Nanobody design against a Stachybotrys velvet domain-containing protein

Target sequence: MPSASIVRQPPHRAPLNAPMSPQPSVELRVRNSQANAYYFCMAVLVDVHGQVIDKGLAGDNMPGGVAGRRSGNRTPITFEFVDLEVGVVCHCAIRIDIYLMDQTGSNLVAQVTTRDIEVCNN

Starting nanobody, numbered sequentially like the target rather than by an antibody scheme: QVQLQESGGGLVQPGGSLRLSCAASGDTSNVFFMGWYRQAPGHQRELVAVKSSGPREFYTESVKGRFTISRDNARKMVYLQMNSLKPEDTAVYYCNAQSLSLLGGGPEIYNYWGQGTQVTVSS

None of these binders has been made or tested, and all structures and binding outcomes are computed rather than measured.

1. Problem: Is the F33Y/R56K/P107A variant predicted to bind the target less or more avidly than the starting design? Solution: About equally avidly. In CDR1, Y33 keeps phenylalanine's contacts with target F40, M62 and M101 and adds a hydrogen bond to target Y38. In CDR2, K56 preserves the salt bridge to target D60 but loses arginine's hydrogen bond to the target M62 backbone. In CDR3, A107 trades proline's packing for a backbone hydrogen bond to target Y99. Gains and losses may cancel, and the start remains the working design.

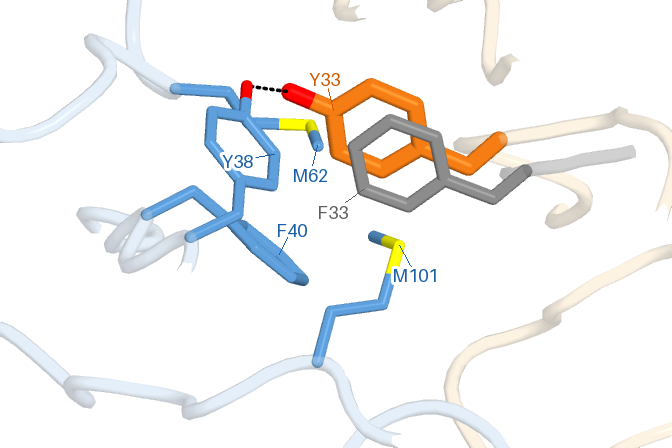
F33Y is shown with the old side chain in gray, the new one in orange, and target Y38, F40, M62 and M101 in blue. Each close-up shows one of several predicted models, with close polar atoms joined by dashes; the text counts only contacts that most of the models share.

2. Problem: Label F32W/F33D/F58K as a predicted gain, loss or neutral change in binding. Solution: A large loss. W32 in CDR1 and K58 in CDR2 keep their predecessors' partners, but D33 only grazes target F40 and M101. A short, charged side chain probably suits this hydrophobic patch poorly, though it is not tested alone. The binder also loses R56's salt bridge and the hydrogen bond from framework Y37 to the target D102 backbone.

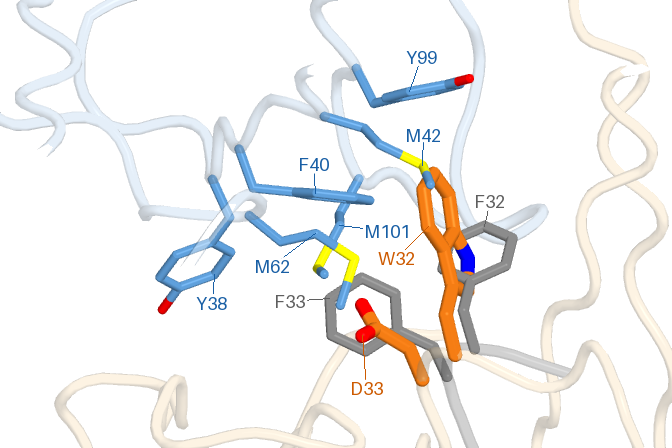
F32W and F33D are shown with target Y38, F40, M42, M62, Y99 and M101.

3. Problem: Is F32L/R56F/L102Y predicted to improve on the working design? Solution: No, it is a step backward. L32 retains target M62 but no longer reaches F40 or M42. F56 rests against target Y38 and cannot reproduce arginine's salt bridge or hydrogen bond. In CDR3, Y102 only brushes target V52, against which leucine packed. Any of these losses could contribute.

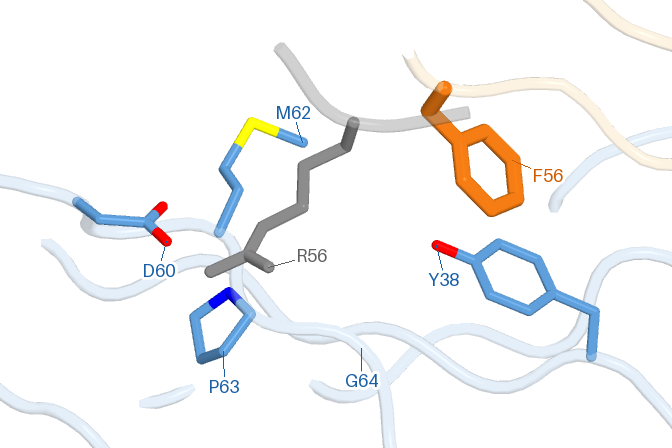
R56F is shown with target Y38, D60, M62, P63 and G64.

4. Problem: After F33H/F58R/L100W, is the binder expected to bind more or less avidly? Solution: Less avidly, it seems. The more polar H33 touches target Y38 and F40 but gives up M62 and M101, and framework L47 also loses target M101. R58 adds a hydrogen bond to the target N36 backbone, while W100 in CDR3 meets target M42 as leucine did. Poorer coverage of the methionines may outweigh the new bond.

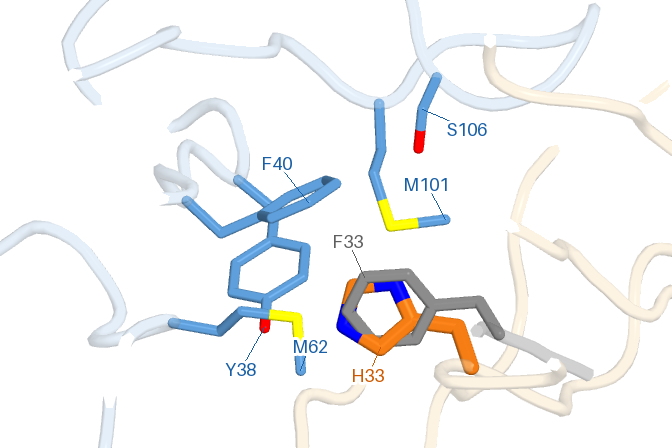
F33H is shown with target Y38, F40, M62, M101 and S106.

5. Problem: Does the prediction have F33Y/S101T/N111T binding less or more avidly than the working design? Solution: More avidly, and it becomes the working design. Y33 leaves target M62 but both packs against and hydrogen-bonds to target Y38, keeping F40 and M101. In CDR3, position 101 has no stable target contact and position 111 only glancing ones, before and after. Tyrosine makes the most visible difference, but design 1 also contains it and gains nothing, so it cannot take sole credit.

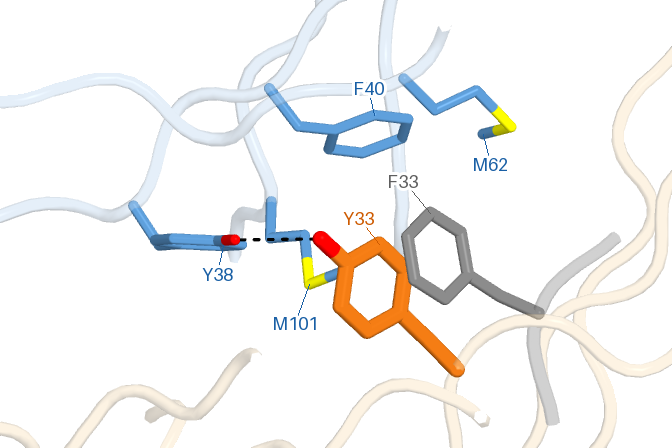
F33Y is shown with target Y38, F40, M62 and M101.

6. Problem: Is F32Y/Y33S/Q98F a gain, a loss or neutral for predicted binding? Solution: A large loss. Y32 keeps its packing and adds a hydrogen bond to the target M62 backbone, but the small S33 abandons target Y38 and F40 and scarcely reaches M101. In CDR3, F98 lies against target F40 and M101, forfeiting glutamine's hydrogen bonds to the backbone and side chain of target S106. Its added hydrophobic contact apparently cannot offset these losses.

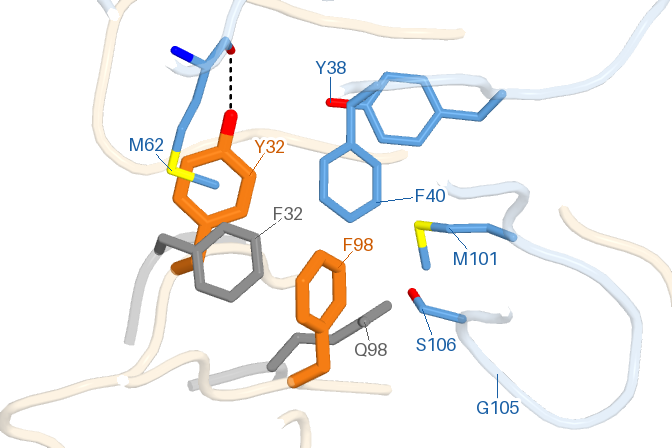
Q98F and F32Y are shown with target Y38, F40, M62, M101, G105 and S106.

7. Problem: Would F58H/G104A/T111N be a predicted improvement on the working design? Solution: No, it is roughly equal and is not kept. H58 holds target Y38 but lets go of A37. In CDR3, A104 makes a backbone-to-backbone hydrogen bond with target V52, where glycine had no lasting contact, and N111 settles against target G105. These additions bring no clear net benefit.

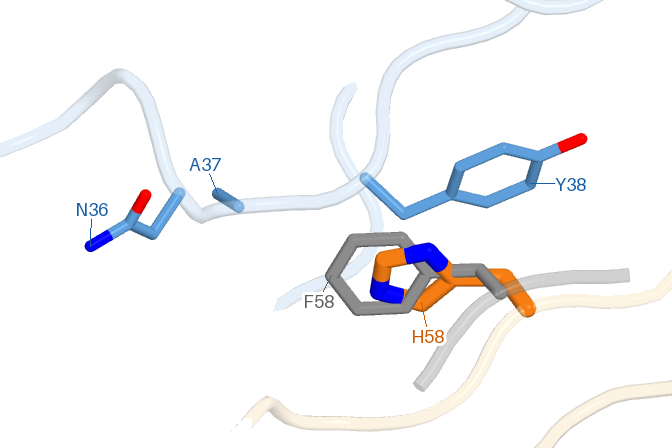
F58H is shown with target N36, A37 and Y38.

8. Problem: After F58I/P107V/T111R, is modelled binding more or less avid? Solution: Less avid, it seems. I58 keeps target Y38 and swaps A37 for M101, V107 shifts from target M42 to Y99, and R111 forms hydrogen bonds with target T104, S106 and N107. Meanwhile, binder Y33 and V50 both lose their hold on target Y38, which may cost more than the new bonds return.

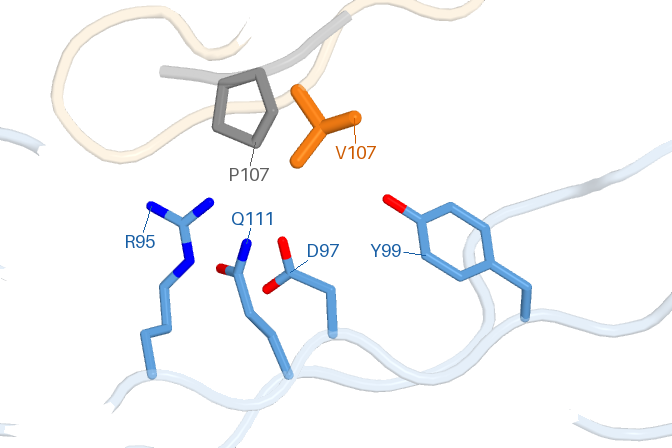
P107V is shown with target R95, D97, Y99 and Q111, with the old binder laid onto the new pose.

9. Problem: Is the Y33M variant predicted to bind less or more avidly than the working design? Solution: About equally avidly, so Y33 stays. Methionine cannot supply the hydroxyl's bond to target Y38, yet it covers the same target Y38, F40 and M101. This single mutation suggests that hydrophobic bulk matters more here than the hydrogen bond or an aromatic ring.

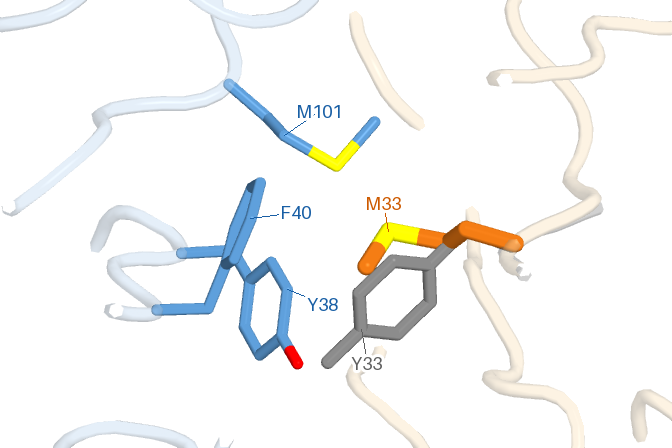
Y33M is shown with target Y38, F40 and M101.

10. Problem: Label I109L as gain, loss or neutral for computed binding. Solution: Neutral, and it is not adopted. This CDR3 position keeps target Y99 and S106 while losing F40. Leucine matches isoleucine in size and hydrophobicity, and the F40 contact appears dispensable from this position.

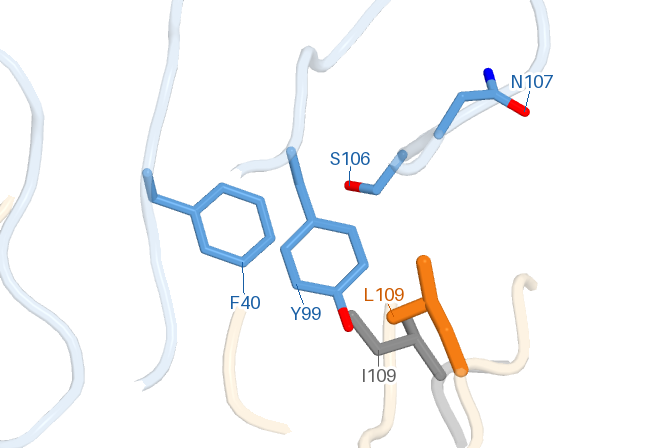
I109L is shown with target F40, Y99, S106 and N107.

11. Problem: Is V50W/F58I/Q98F expected to improve binding over the working design? Solution: No, it is a large step backward. In CDR2, W50 keeps target M101 but loses Y38, and I58 loses target A37. F98 again replaces the hydrogen bonds to target S106 with nonpolar contact. Binder Y33 also loses target Y38 and M101, perhaps because the bulky new rings crowd it out.

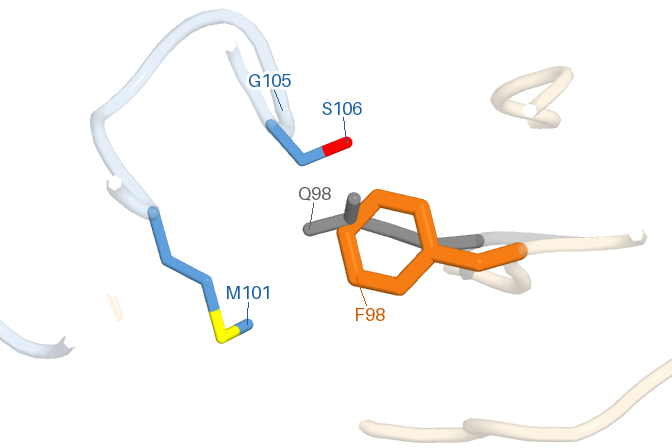
Q98F is shown with target M101, G105 and S106.

12. Problem: After Y33F/L102R/P107S, does predicted binding become more or less avid? Solution: Apparently neither, and the working design stands. F33 exchanges target Y38 for M62. R102 reaches target V44 and forms a salt bridge with D97, but sits near the target's positively charged R95, so repulsion may offset attraction. S107 trades contact with target M42 for a backbone hydrogen bond to Y99.

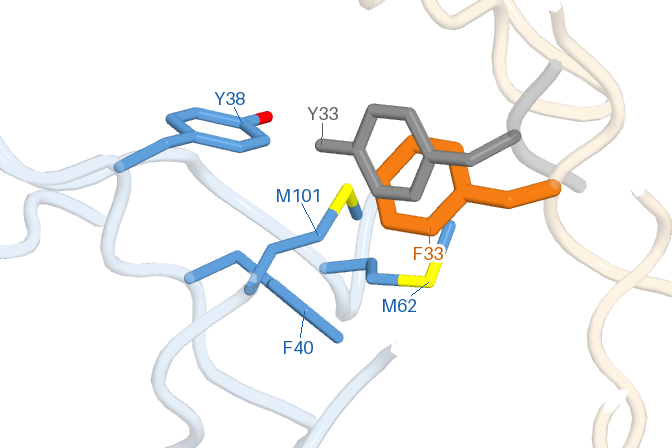
Y33F is shown with target Y38, F40, M62 and M101.

13. Problem: Should the F58N variant bind less or more avidly than the working design, by prediction? Solution: Less avidly. Asparagine still touches target Y38 but loses A37, while binder P107 and I109 lose target M42 and F40, respectively. Histidine also gives up A37 in design 7 without a net penalty, so the likelier cause is the lack of a ring against target Y38.

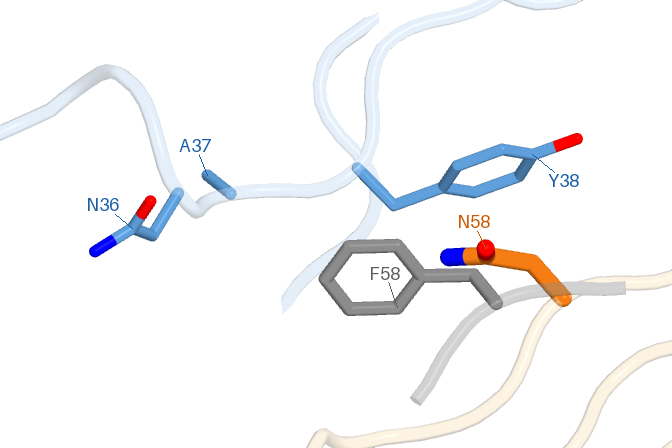
F58N is shown with target N36, A37 and Y38.

14. Problem: Does G104R count as a predicted gain, loss or neutral change? Solution: A gain, and it is carried into the working design. R104 pairs its backbone with that of target V52, binder L102 gains target V44, and binder G105 forms a backbone hydrogen bond to target R95. Replacing flexible glycine may steady the loop. Alanine makes the same V52 bond in the neutral design 7, however, so that bond may not be the whole explanation.

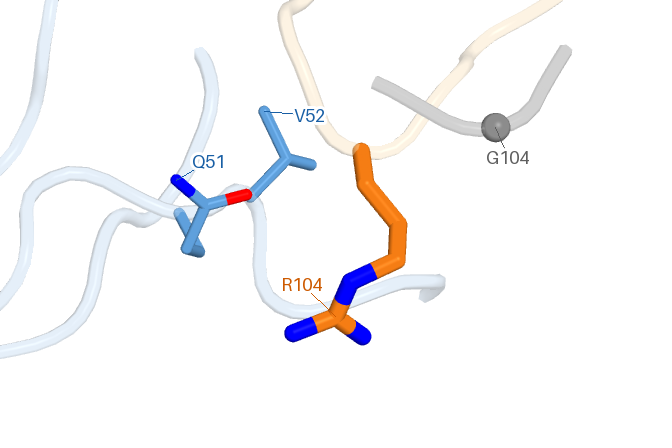
G104R is shown with target Q51 and V52, with the old binder laid onto the new pose.

15. Problem: Is F32L/R104K/P107A a predicted improvement on the working design? Solution: No, it is a step backward. L32 again loses target F40. K104 lacks the backbone bond to target V52 and only skims G50 and Q51, while A107 gives up proline's packing against target M42 and V44. Binder L102 also loses target V52, suggesting a looser CDR3, though no single mutation can be blamed.

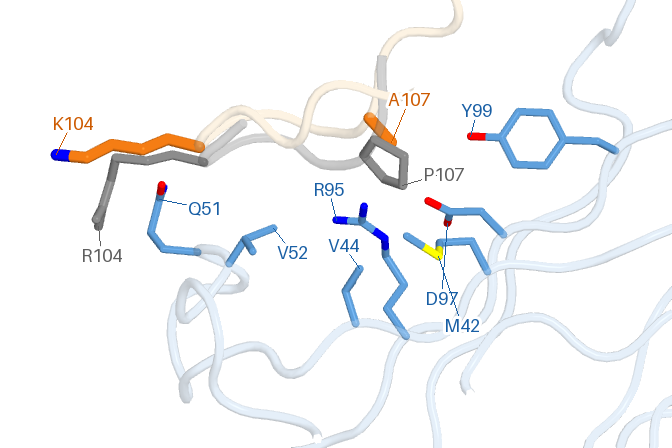
P107A and R104K are shown with target M42, V44, Q51, V52, R95, D97 and Y99.

16. Problem: After R104K alone, is the binder expected to bind more or less avidly? Solution: Apparently neither, so R104 stays. Lysine, also long and positively charged, preserves the backbone bond to target V52. The decline in design 15 therefore probably involves F32L, P107A or the mutations acting together.

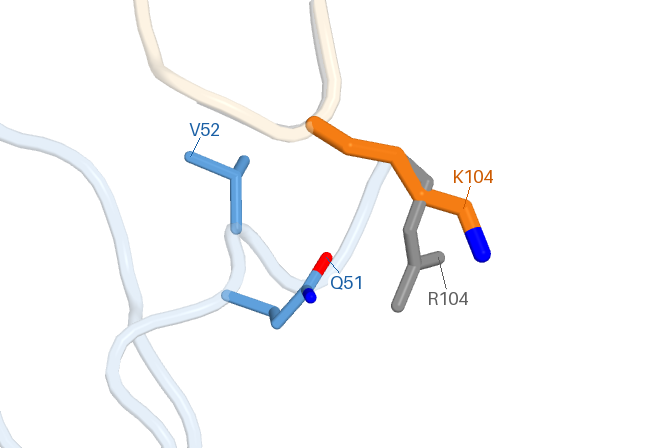
R104K is shown with target Q51 and V52.

17. Problem: Is the F58H/L100V/G105T variant predicted to bind less or more avidly than the working design? Solution: More avidly, and all three mutations are carried forward. H58 keeps target Y38 without A37, V100 keeps target M42 without M62, and T105 retains the backbone hydrogen bond to target R95. The contacts do not explain the gain. Branched valine and threonine might stiffen CDR3, but none of the mutations is tested alone.

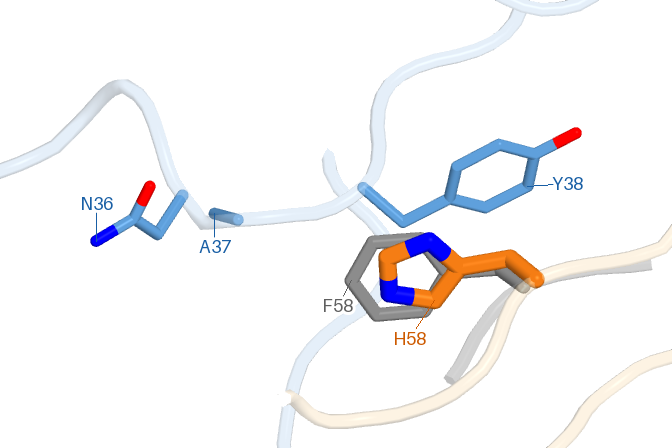
F58H is shown with target N36, A37 and Y38.

18. Problem: Label G106S as gain, loss or neutral for predicted binding. Solution: A loss. This CDR3 residue has only faint target contact either way, but its neighbors rearrange. Binder R104 loses its backbone bond to target V52 and bonds to R95 instead, while binder T105 moves from target R95 to Q111. Framework R45 also loses its hydrogen bond to the target Q103 backbone. Glycine may permit a loop shape that serine disfavors.

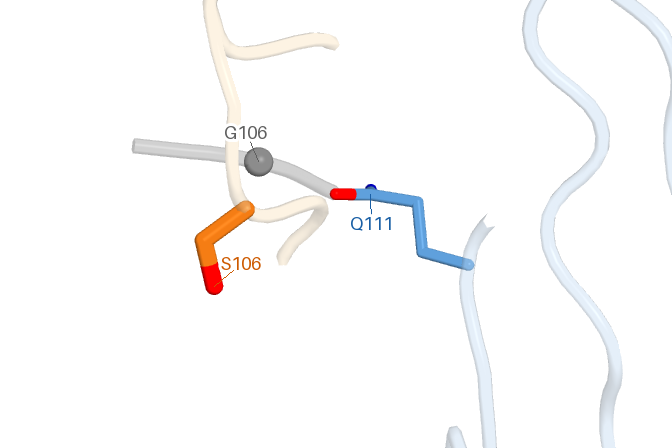
G106S is shown with target Q111, with the old binder laid onto the new pose.

The best overall is design 17, which carries F33Y/F58H/L100V/S101T/G104R/G105T/N111T. It has a confidently modelled interface and is predicted to bind far better than the start.

Final sequence: QVQLQESGGGLVQPGGSLRLSCAASGDTSNVFYMGWYRQAPGHQRELVAVKSSGPREHYTESVKGRFTISRDNARKMVYLQMNSLKPEDTAVYYCNAQSVTLLRTGPEIYTYWGQGTQVTVSS

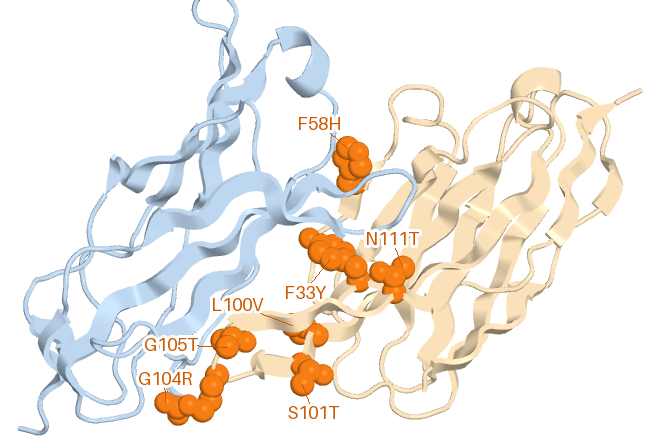
The final complex is shown with the target in pale blue, the binder in pale orange, and side chains that differ from the start as orange spheres.

The predictions favor a binder that covers the target's hydrophobic patch of Y38, F40, M42, M62 and M101. Binder position 33 suits a large hydrophobic side chain such as tyrosine, phenylalanine or methionine, and position 58 suits a phenylalanine or histidine ring. F32, L47, V50, V100, P107 and I109 complete the packing, with leucine tolerated at 109. Around the patch, the favored designs keep binder R56 paired with target D60, Q98 bonded to target S106, and framework Y37 and R45 bonded to the target backbone at D102 and Q103. In CDR3, they favor arginine or lysine at 104 and glycine at 106, with the loop's backbone bonded to target V52 and R95.

The clearest mutations to avoid are F58N and G106S, each predicted to weaken binding by itself. Replacing F32, putting a small or strongly polar residue at 33, and introducing V50W, R56F or Q98F also look unfavorable, though these appear only in combinations and their individual costs are uncertain.